A tyrosine on a helix of the target, a bacterial response regulator, lay amid the surface covered by a 90-residue minibinder. Valines and a glutamate shared its helix, and a short strand ran nearby. All structures and binding effects described here were predicted from modelled interfaces, and none was measured.

Target sequence: MHDRRHVTLLYAEDNPDHAQLVVRCLRKHCGDDAVIRLVNDGQAALDYLLRRGEYRDPRNSPRPRVVLLDLRLPKRDGLDVLRTVKETPSLSDIPVVVLTSSEAPGDVVEAYESHANSFLVKPVAFEQFSRMMKNLCSYWLCWNCAADNGGSRTA

Starting binder sequence: GAGEVSKEFLKEVLEENEEAKKIVKKLLKKAIKNNSKNIDFDEEQRDAMAAMFANPLYILLKPVVDPDEIDLDSLEELARELIDEVMDEQ

Here is the predicted structure of the unmutated complex.
């Protein structure tokens, strides 16, 4: 039981095919050290983060180390979720990485103006997708929170 | 064709397009600010930020560069150079 922690990634995505692919890639690269919590709309993402409704019990809503967020979500869109997280003092330190199909420069601008930590476009090719998920795991789940691991990467 | 686009070519395109350059630099400064609690700005962190900024840089360059010829490694190199420029302006 020494030094082992489960790190939570909250993933908000309404497209089940995209969700399945992303979850598979994250599990491949993050292994057993990460618990992926999937929500399918923006209201569920906010309920999780604010611990409301079915997420009232913290055992069902562990604080995420990072939020992976599609911009296009039903009920509450991704920019609303992003703004709420970054404007809520108890949540504003949680990194939010946008992962979206949008290639619009205006969406990139608006996300960073709303204090997104990163903006990633879902690549079409599986190899690029797998590499993107590996980098996301290393940077947001292992490297930046890996005080117990030493965090070093050798050439 | 399928050619490789060098960092120097991408930099020249950016220098010739004042509006694209302004937008890229504005967003890079914002990305640095948004990550200041998570990034310590040493050499390794600048490399990591460059890797994470390559994807938004691709989107911002698409209107002025043939997207079929944009190479991710060249984008990361350009992003790293731009980060250094922004840091040196302080």
């Amino acid at each position: 039981m020494h030094d082992r922690r489960h790190v939570t990634l909250l993933y908000a995505e309404d497209n089940p095919d995209h969700a399945q692919l992303v979850v598979r890639c994250l599990r491949k690269h993050c292994g057993d050290d990460a618990v992926i919590r999937l929500v399918n709309d923006g209201q569920a993402a906010l309920d999780y983060l604010l611990r409301r409704g079915e997420y009232r019990d913290p055992r069902n809503s562990p604080r995420p180390r990072v939020v992976l967020l599609d911009l296009r979500l039903p009920k509450r869109d991704g920019l609303d979720v992003l703004r709420t997280v970054k404007e809520t003092p108890s949540l504003s330190d949680i990194p939010v990485v946008v992962l979206t199909s949008s290639e619009a420069p205006g969406d990139v601008v608006e996300a960073y103006e709303s204090h997104a930590n990163s903006f990633l476009v879902k690549p079409v090719a599986f190899e690029q997708f797998s590499r993107m998920m590996k980098n996301l795991c290393s940077y947001w789940l292992c490297w930046n929170c890996a005080a117990d691991n030493g965090g070093s990467r050798t050439a | 064709g399928a050619g490789e686009v060098s960092k120097e070519f991408l930099k020249e395109v950016l220098e010739e397009n004042e509006e694209a350059k302004k937008i890229v630099k504005k967003l890079l400064k914002k990305a640095i600010k948004n990550n200041s609690k998570n990034i310590d700005f040493d050499e390794e962190q600048r490399d990591a930020m460059a890797a994470m900024f390559a994807n938004p840089l691709y989107i911002l360059l698409k209107p002025v560069v043939d997207p079929d010829e944009i190479d991710l490694d060249s984008l990361e190199e350009l992003a790293r150079e731009l980060i250094d420029e922004v840091m040196d302006e302080q």

That tyrosine, Tyr112, initially met Lys30 and Ala31 of the binder's second helix and Pro56 of its third. Binder Lys26 and Lys62 formed salt bridges with target Glu113 and Glu103, respectively. Below, residues numbered above 90 belong to the target, and the rest to the binder unless stated otherwise. Each mutant was built on, and compared with, the best design so far, termed the incumbent.

## Mutant 1

For p.Gln45Ala + p.Met52Gln, the predicted verdict was an improved binder. Both swaps lay in helix 3. Gln45 had only grazed Tyr139 and Trp143, and alanine made no lasting contact. Met52 had rested against Leu120 and Tyr139, whereas glutamine hydrogen-bonded to Ser118 and Trp140. An amide may have suited this partly polar patch, although the swaps were not tested separately. Binder Asn38 also gained hydrogen bonds to Asn117 and the Asp93 backbone. This mutant became the incumbent.

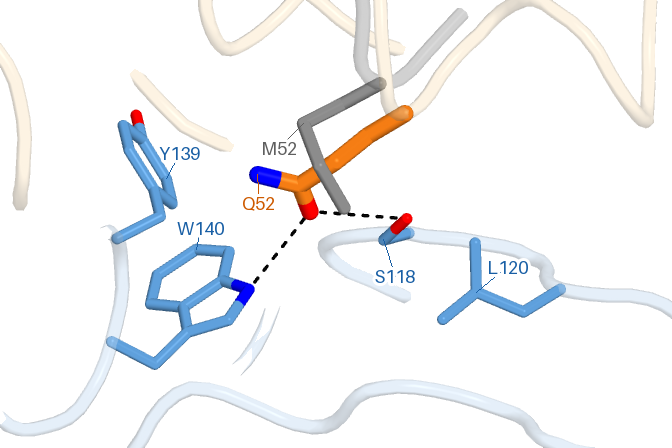
The p.Met52Gln swap near Ser118, Leu120, Tyr139 and Trp140, with the old side chain gray, the new one orange and target residues blue. In every panel, a dashed line is a polar contact in that particular model; the text counts only contacts that most of the models share.

## Mutant 2

When p.Ile23Leu + p.Asn34Ala was introduced, predicted affinity rose. In helix 2, Leu23 reached Val109, which isoleucine had not steadily touched. Ala34 gave up the asparagine's hydrogen bonds to His115 and the backbones of Tyr112 and Ala116, but kept its own backbone bond to Asn117. The added nonpolar packing may have outweighed bonds that water could also supply. Both swaps were carried forward.

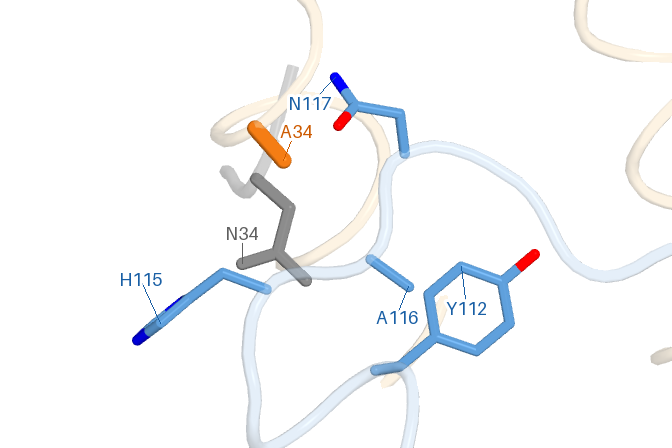
The p.Asn34Ala swap beside target Tyr112, His115, Ala116 and Asn117.

## Mutant 3

Once p.Leu27Ala + p.Ala45Leu was made, the binder was expected to grip far more loosely than the incumbent. Leu27, in helix 2, had spanned Val109 and Tyr112, but alanine reached only the tyrosine. Leu45 added Tyr139 to the Trp143 contact that Ala45 had by then acquired. Uncovering Val109 was a plausible cost, and neither swap was kept.

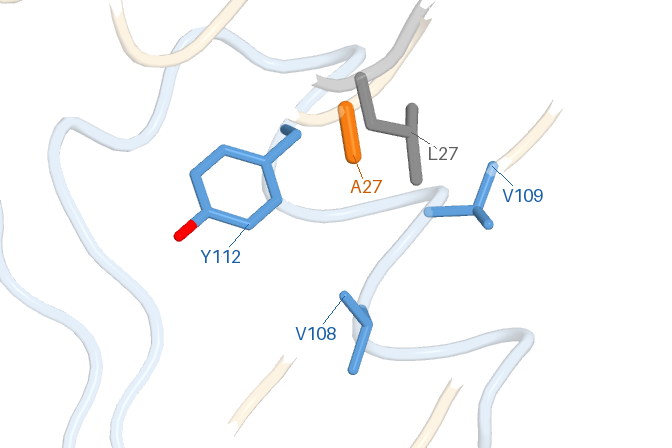
The p.Leu27Ala swap facing target Val108, Val109 and Tyr112.

## Mutant 4

The computed verdict on p.Asn35Ala + p.Phe53Tyr was a severely impaired binder. Asn35, in helix 2, had hydrogen-bonded to both the side chain and backbone of Asn117, while alanine merely brushed Tyr139. In helix 3, Tyr53 left the phenylalanine's place against Tyr112, lying on Ser118 and bonding to the Asn117 backbone instead. Helix 2 also lost packing on Val109, Tyr112 and Glu113. Either swap could have been responsible, and both were discarded.

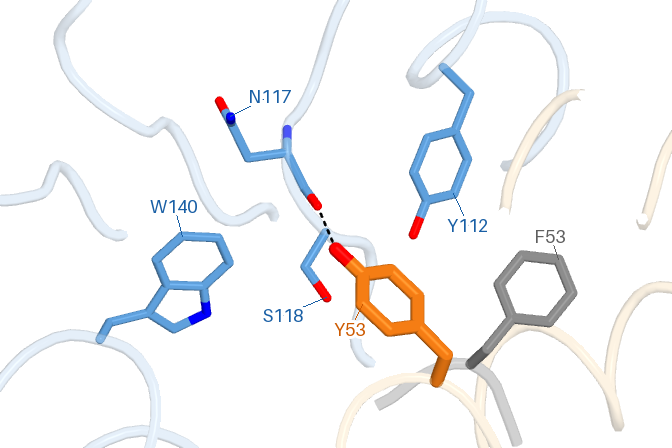
The p.Phe53Tyr swap among target Tyr112, Asn117, Ser118 and Trp140.

## Mutant 5

With p.Leu72Thr + p.Glu76Lys in the binder, predicted affinity held about level. Neither helix 4 position made steady contact with the target before or after, which probably explained why even a charge reversal was tolerated. Packing of Ile39 on Tyr139 and of Gln52 on Leu120 lapsed without evident cost. The incumbent was retained.

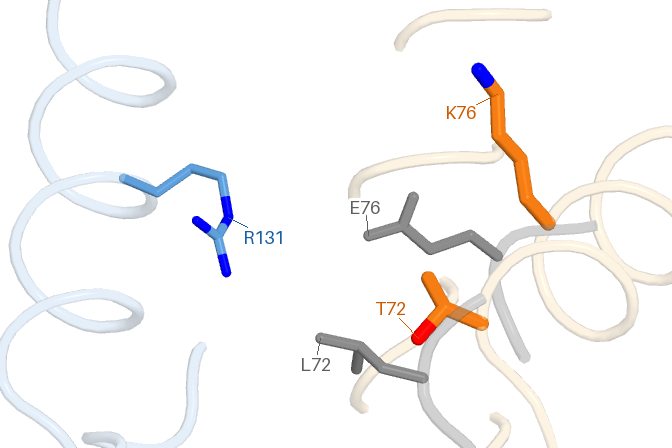
The p.Leu72Thr and p.Glu76Lys swaps, shown with target Arg131.

## Mutant 6

After p.Ile59Asn + p.Lys62Arg, the modelled grip was much looser than the incumbent's. Ile59, in helix 3, had nestled against Glu103, Pro105 and Val108, whereas asparagine only skimmed Glu103 and Val121. Arg62 preserved the salt bridge to Glu103, making the polar amide on a largely nonpolar patch the likelier culprit. The binder shifted, separating Leu23 from Val109 and Phe53 from Tyr112. The pair was rejected.

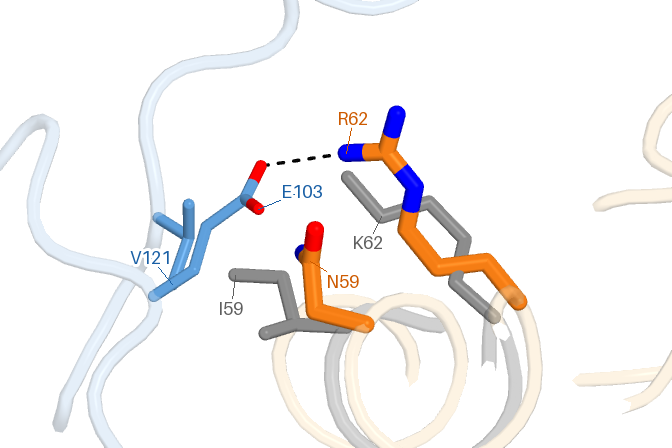
The p.Ile59Asn and p.Lys62Arg swaps near target Glu103 and Val121, with the old binder superimposed on the new pose.

## Mutant 7

For p.Leu27Trp + p.Phe53Ile, the prediction was a greatly impaired binder. Both original residues had leaned on Tyr112, and Leu27 on Val109 as well. The mutant could not be placed reliably on the target, so no new contacts could be assigned. Tryptophan may have crowded the site, or isoleucine may have replaced the aromatic ring poorly. The incumbent stood.

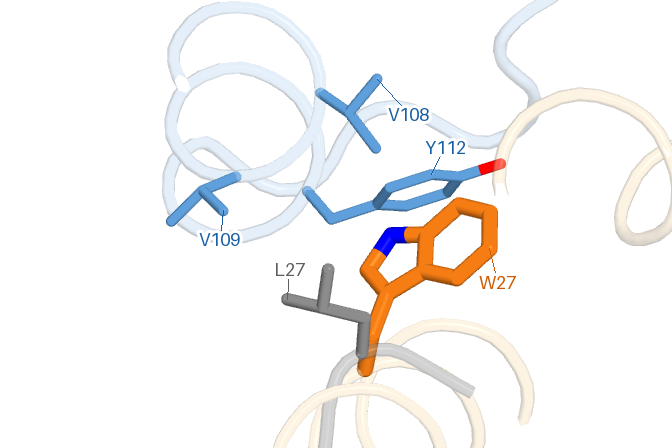
The p.Leu27Trp swap near target Val108, Val109 and Tyr112, with the mutant superimposed on the earlier design's pose.

## Mutant 8

When p.Leu27Tyr + p.Asp40Met was introduced, predicted affinity fell sharply. Tyr27 stayed on Tyr112 and hydrogen-bonded to Glu113, but no longer covered Val109. Neighbouring Leu23, Lys30 and Ala31 lost packing too, while loop position 40 remained clear of the target. Together with the alanine and tryptophan mutants, this suggested that position 27 called for a medium-sized aliphatic side chain. Neither swap was adopted.

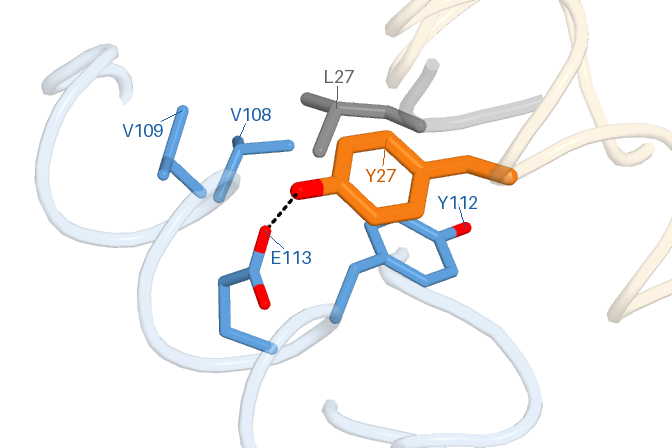
The p.Leu27Tyr swap beside target Val108, Val109, Tyr112 and Glu113.

## Mutant 9

Once p.Ala34Leu + p.Asp42Glu was made, the binder was expected to hold the target more loosely. Leu34 lay against His115 and Asn117 but lacked the backbone hydrogen bond that both alanine and asparagine had made to Asn117. In the loop, Glu42 lost the aspartate's faint contact with Trp143. Nonpolar bulk seemed a poor substitute for that bond, and the pair was dropped.

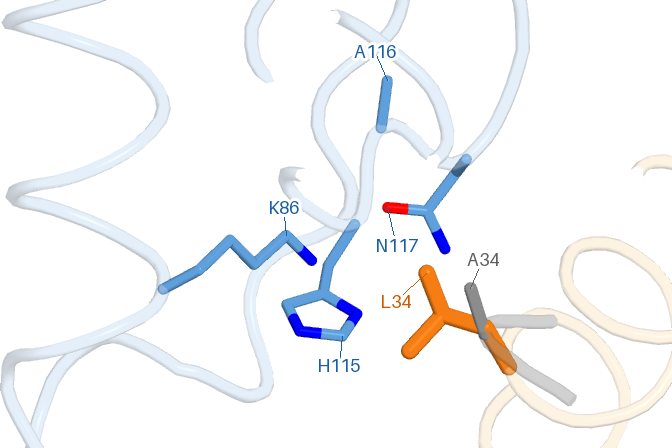
The p.Ala34Leu swap near target residues Lys86, His115, Ala116 and Asn117.

## Mutant 10

The predicted verdict on p.Leu23Thr + p.Ile59Leu was a much weaker binder. The shorter, more polar Thr23 scarcely reached Val109, which leucine had covered. Leu59 kept Glu103 and Val108 and picked up Phe119 and Val121, but left Pro105. Side-chain shape may therefore have mattered as well as hydrophobicity, although the loss could not be apportioned between the swaps. The incumbent was unchanged.

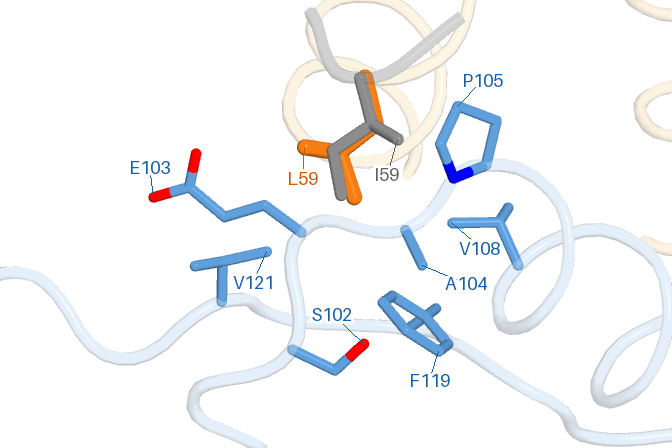
The p.Ile59Leu swap among target Ser102, Glu103, Ala104, Pro105, Val108, Phe119 and Val121.

## Mutant 11

With p.Asn35Glu + p.Asn38Arg in place, computed affinity fell. Glu35 still hydrogen-bonded to Asn117, though not to its backbone, and extended to Tyr139 and Trp140. In the loop, Arg38 exchanged a bond to the Asp93 backbone for packing on Pro95 and Trp140. Ala34 also lost its bond to Asn117. The longer, charged side chains apparently disturbed a close-range polar network, and neither was kept.

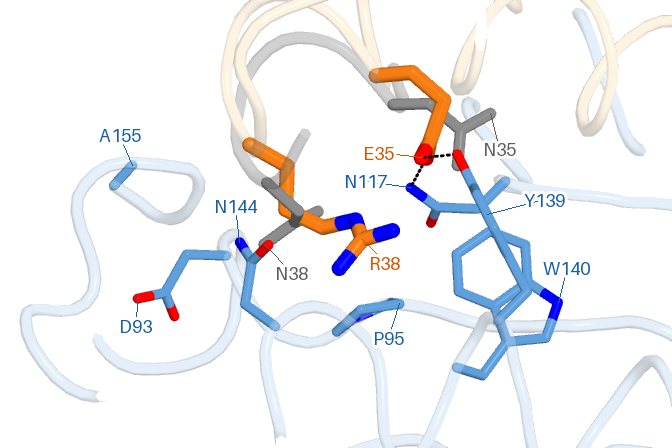
The p.Asn35Glu and p.Asn38Arg swaps near target Asp93, Pro95, Asn117, Tyr139, Trp140, Asn144 and Ala155.

## Mutant 12

After p.Met49Leu + p.Tyr58Lys, the binder was predicted to grip more tightly than the incumbent. Both helix 3 positions were peripheral: residue 49 went from grazing Tyr139 to grazing Asn117, and residue 58 lost a marginal contact with Glu103. Elsewhere, Leu60 settled on Val108 and Ala34 on Asn117, while Gln52 left Tyr139 and Asn55 lost its bond to the Val121 backbone. These mixed changes did not clearly explain the gain. This mutant became the incumbent.

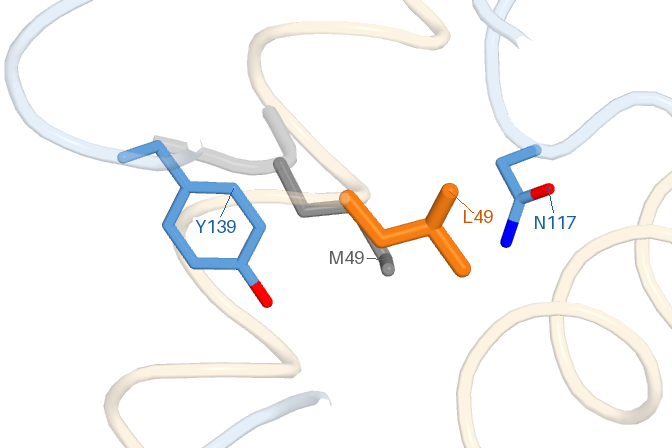
The p.Met49Leu swap near target Asn117 and Tyr139.

## Mutant 13

For p.Lys7Leu + p.Lys30Phe, the modelled verdict was a severely impaired binder. Position 7, in helix 1, stayed clear of the target. Lys30 had lain along Tyr112 and Glu113, but phenylalanine touched only the tyrosine. The binder moved, bringing Ala31 to Tyr139 and Trp140, breaking the Lys26 salt bridge with Glu113 and pulling Leu23 and Leu27 off Val109. A rigid, uncharged ring seemed ill suited to this acidic edge. Both swaps were rejected.

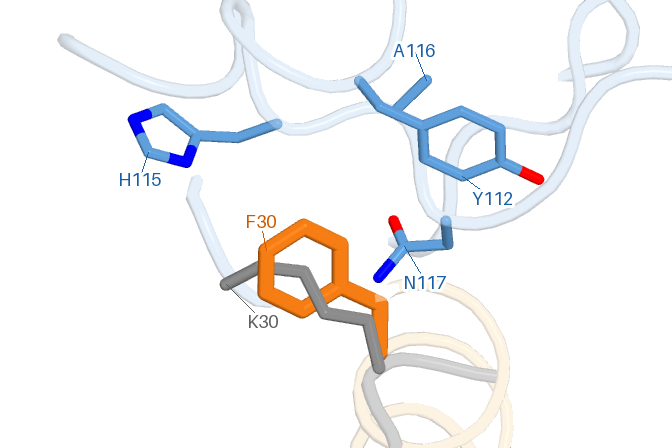
The p.Lys30Phe swap near target Tyr112, His115, Ala116 and Asn117, with the old binder superimposed on the new pose.

## Mutant 14

When p.Asn35Glu + p.Ala48Glu was introduced, predicted affinity declined. Glu35 abandoned Asn117, bonding to Tyr139 and resting against it and Trp140. In helix 3, Glu48 met Tyr139 just as alanine had. Every replacement of Asn35 had forfeited its bond to the Asn117 backbone, suggesting that the short amide mattered, though the added charge at position 48 could also have contributed. The incumbent remained.

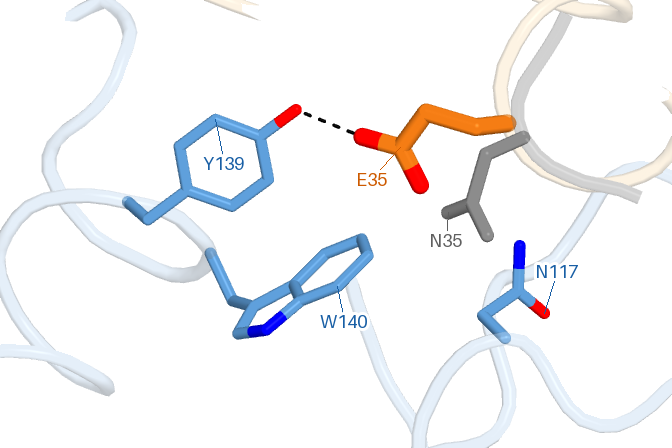
The p.Asn35Glu swap beside target Asn117, Tyr139 and Trp140.

## Mutant 15

Once p.Glu18Pro + p.Lys30Phe was made, the expected grip was far looser than the incumbent's. Position 18 made no steady contact as either residue, although proline could have strained helix 2. Phe30 again kept only Tyr112, and the binder shifted with the same losses at Val109 and Glu113 as in mutant 13. This recurrence with a different partner swap strongly implicated the phenylalanine. The pair was discarded.

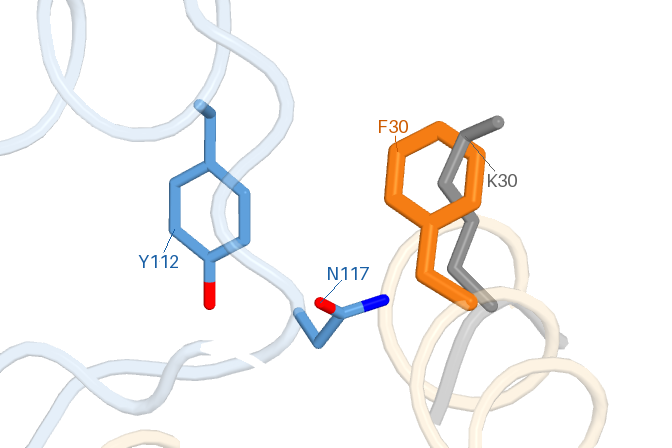
The p.Lys30Phe swap near target Tyr112 and Asn117, with the old binder superimposed on the new pose.

## Requirements of the site

The best design was mutant 12, which carried p.Ile23Leu + p.Asn34Ala + p.Gln45Ala + p.Met49Leu + p.Met52Gln + p.Tyr58Lys. Its interface was modelled with confidence, and it was predicted to bind far better than the starting design.

Final binder sequence: GAGEVSKEFLKEVLEENEEAKKLVKKLLKKAIKANSKNIDFDEEARDALAAQFANPLKILLKPVVDPDEIDLDSLEELARELIDEVMDEQ

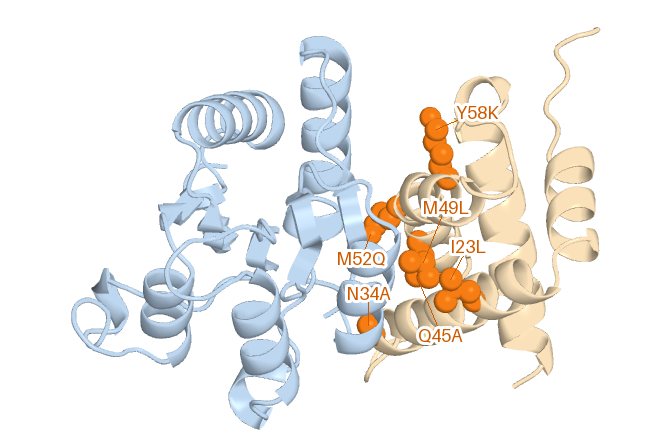
The final complex, with the target pale blue, the binder pale orange and side chains differing from the start shown as orange spheres.

Because swaps came in pairs, preferences at single positions remained inferences. The predictions favored a closely fitted nonpolar core: leucines at binder positions 23 and 27 over Val109, Phe53 with Leu27, Ala31 and Pro56 around Tyr112, Ile59 against Pro105 and Val108, and Leu60 on Val108. At the rim they favored lysines at 26 and 30 beside Glu113 and at 62 beside Glu103, a small Ala34 and the Asn35 amide at Asn117, and Gln52 bonding to Ser118.

They argued against shrinking position 27 or making it aromatic, shortening 23, and replacing Phe53 or Ile59, even conservatively. They likewise disfavored phenylalanine at 30, leucine at 34, and alanine or glutamate at 35. New contacts toward Tyr139 and Trp140 did not make up for losing hold of Val109, Tyr112 or Asn117.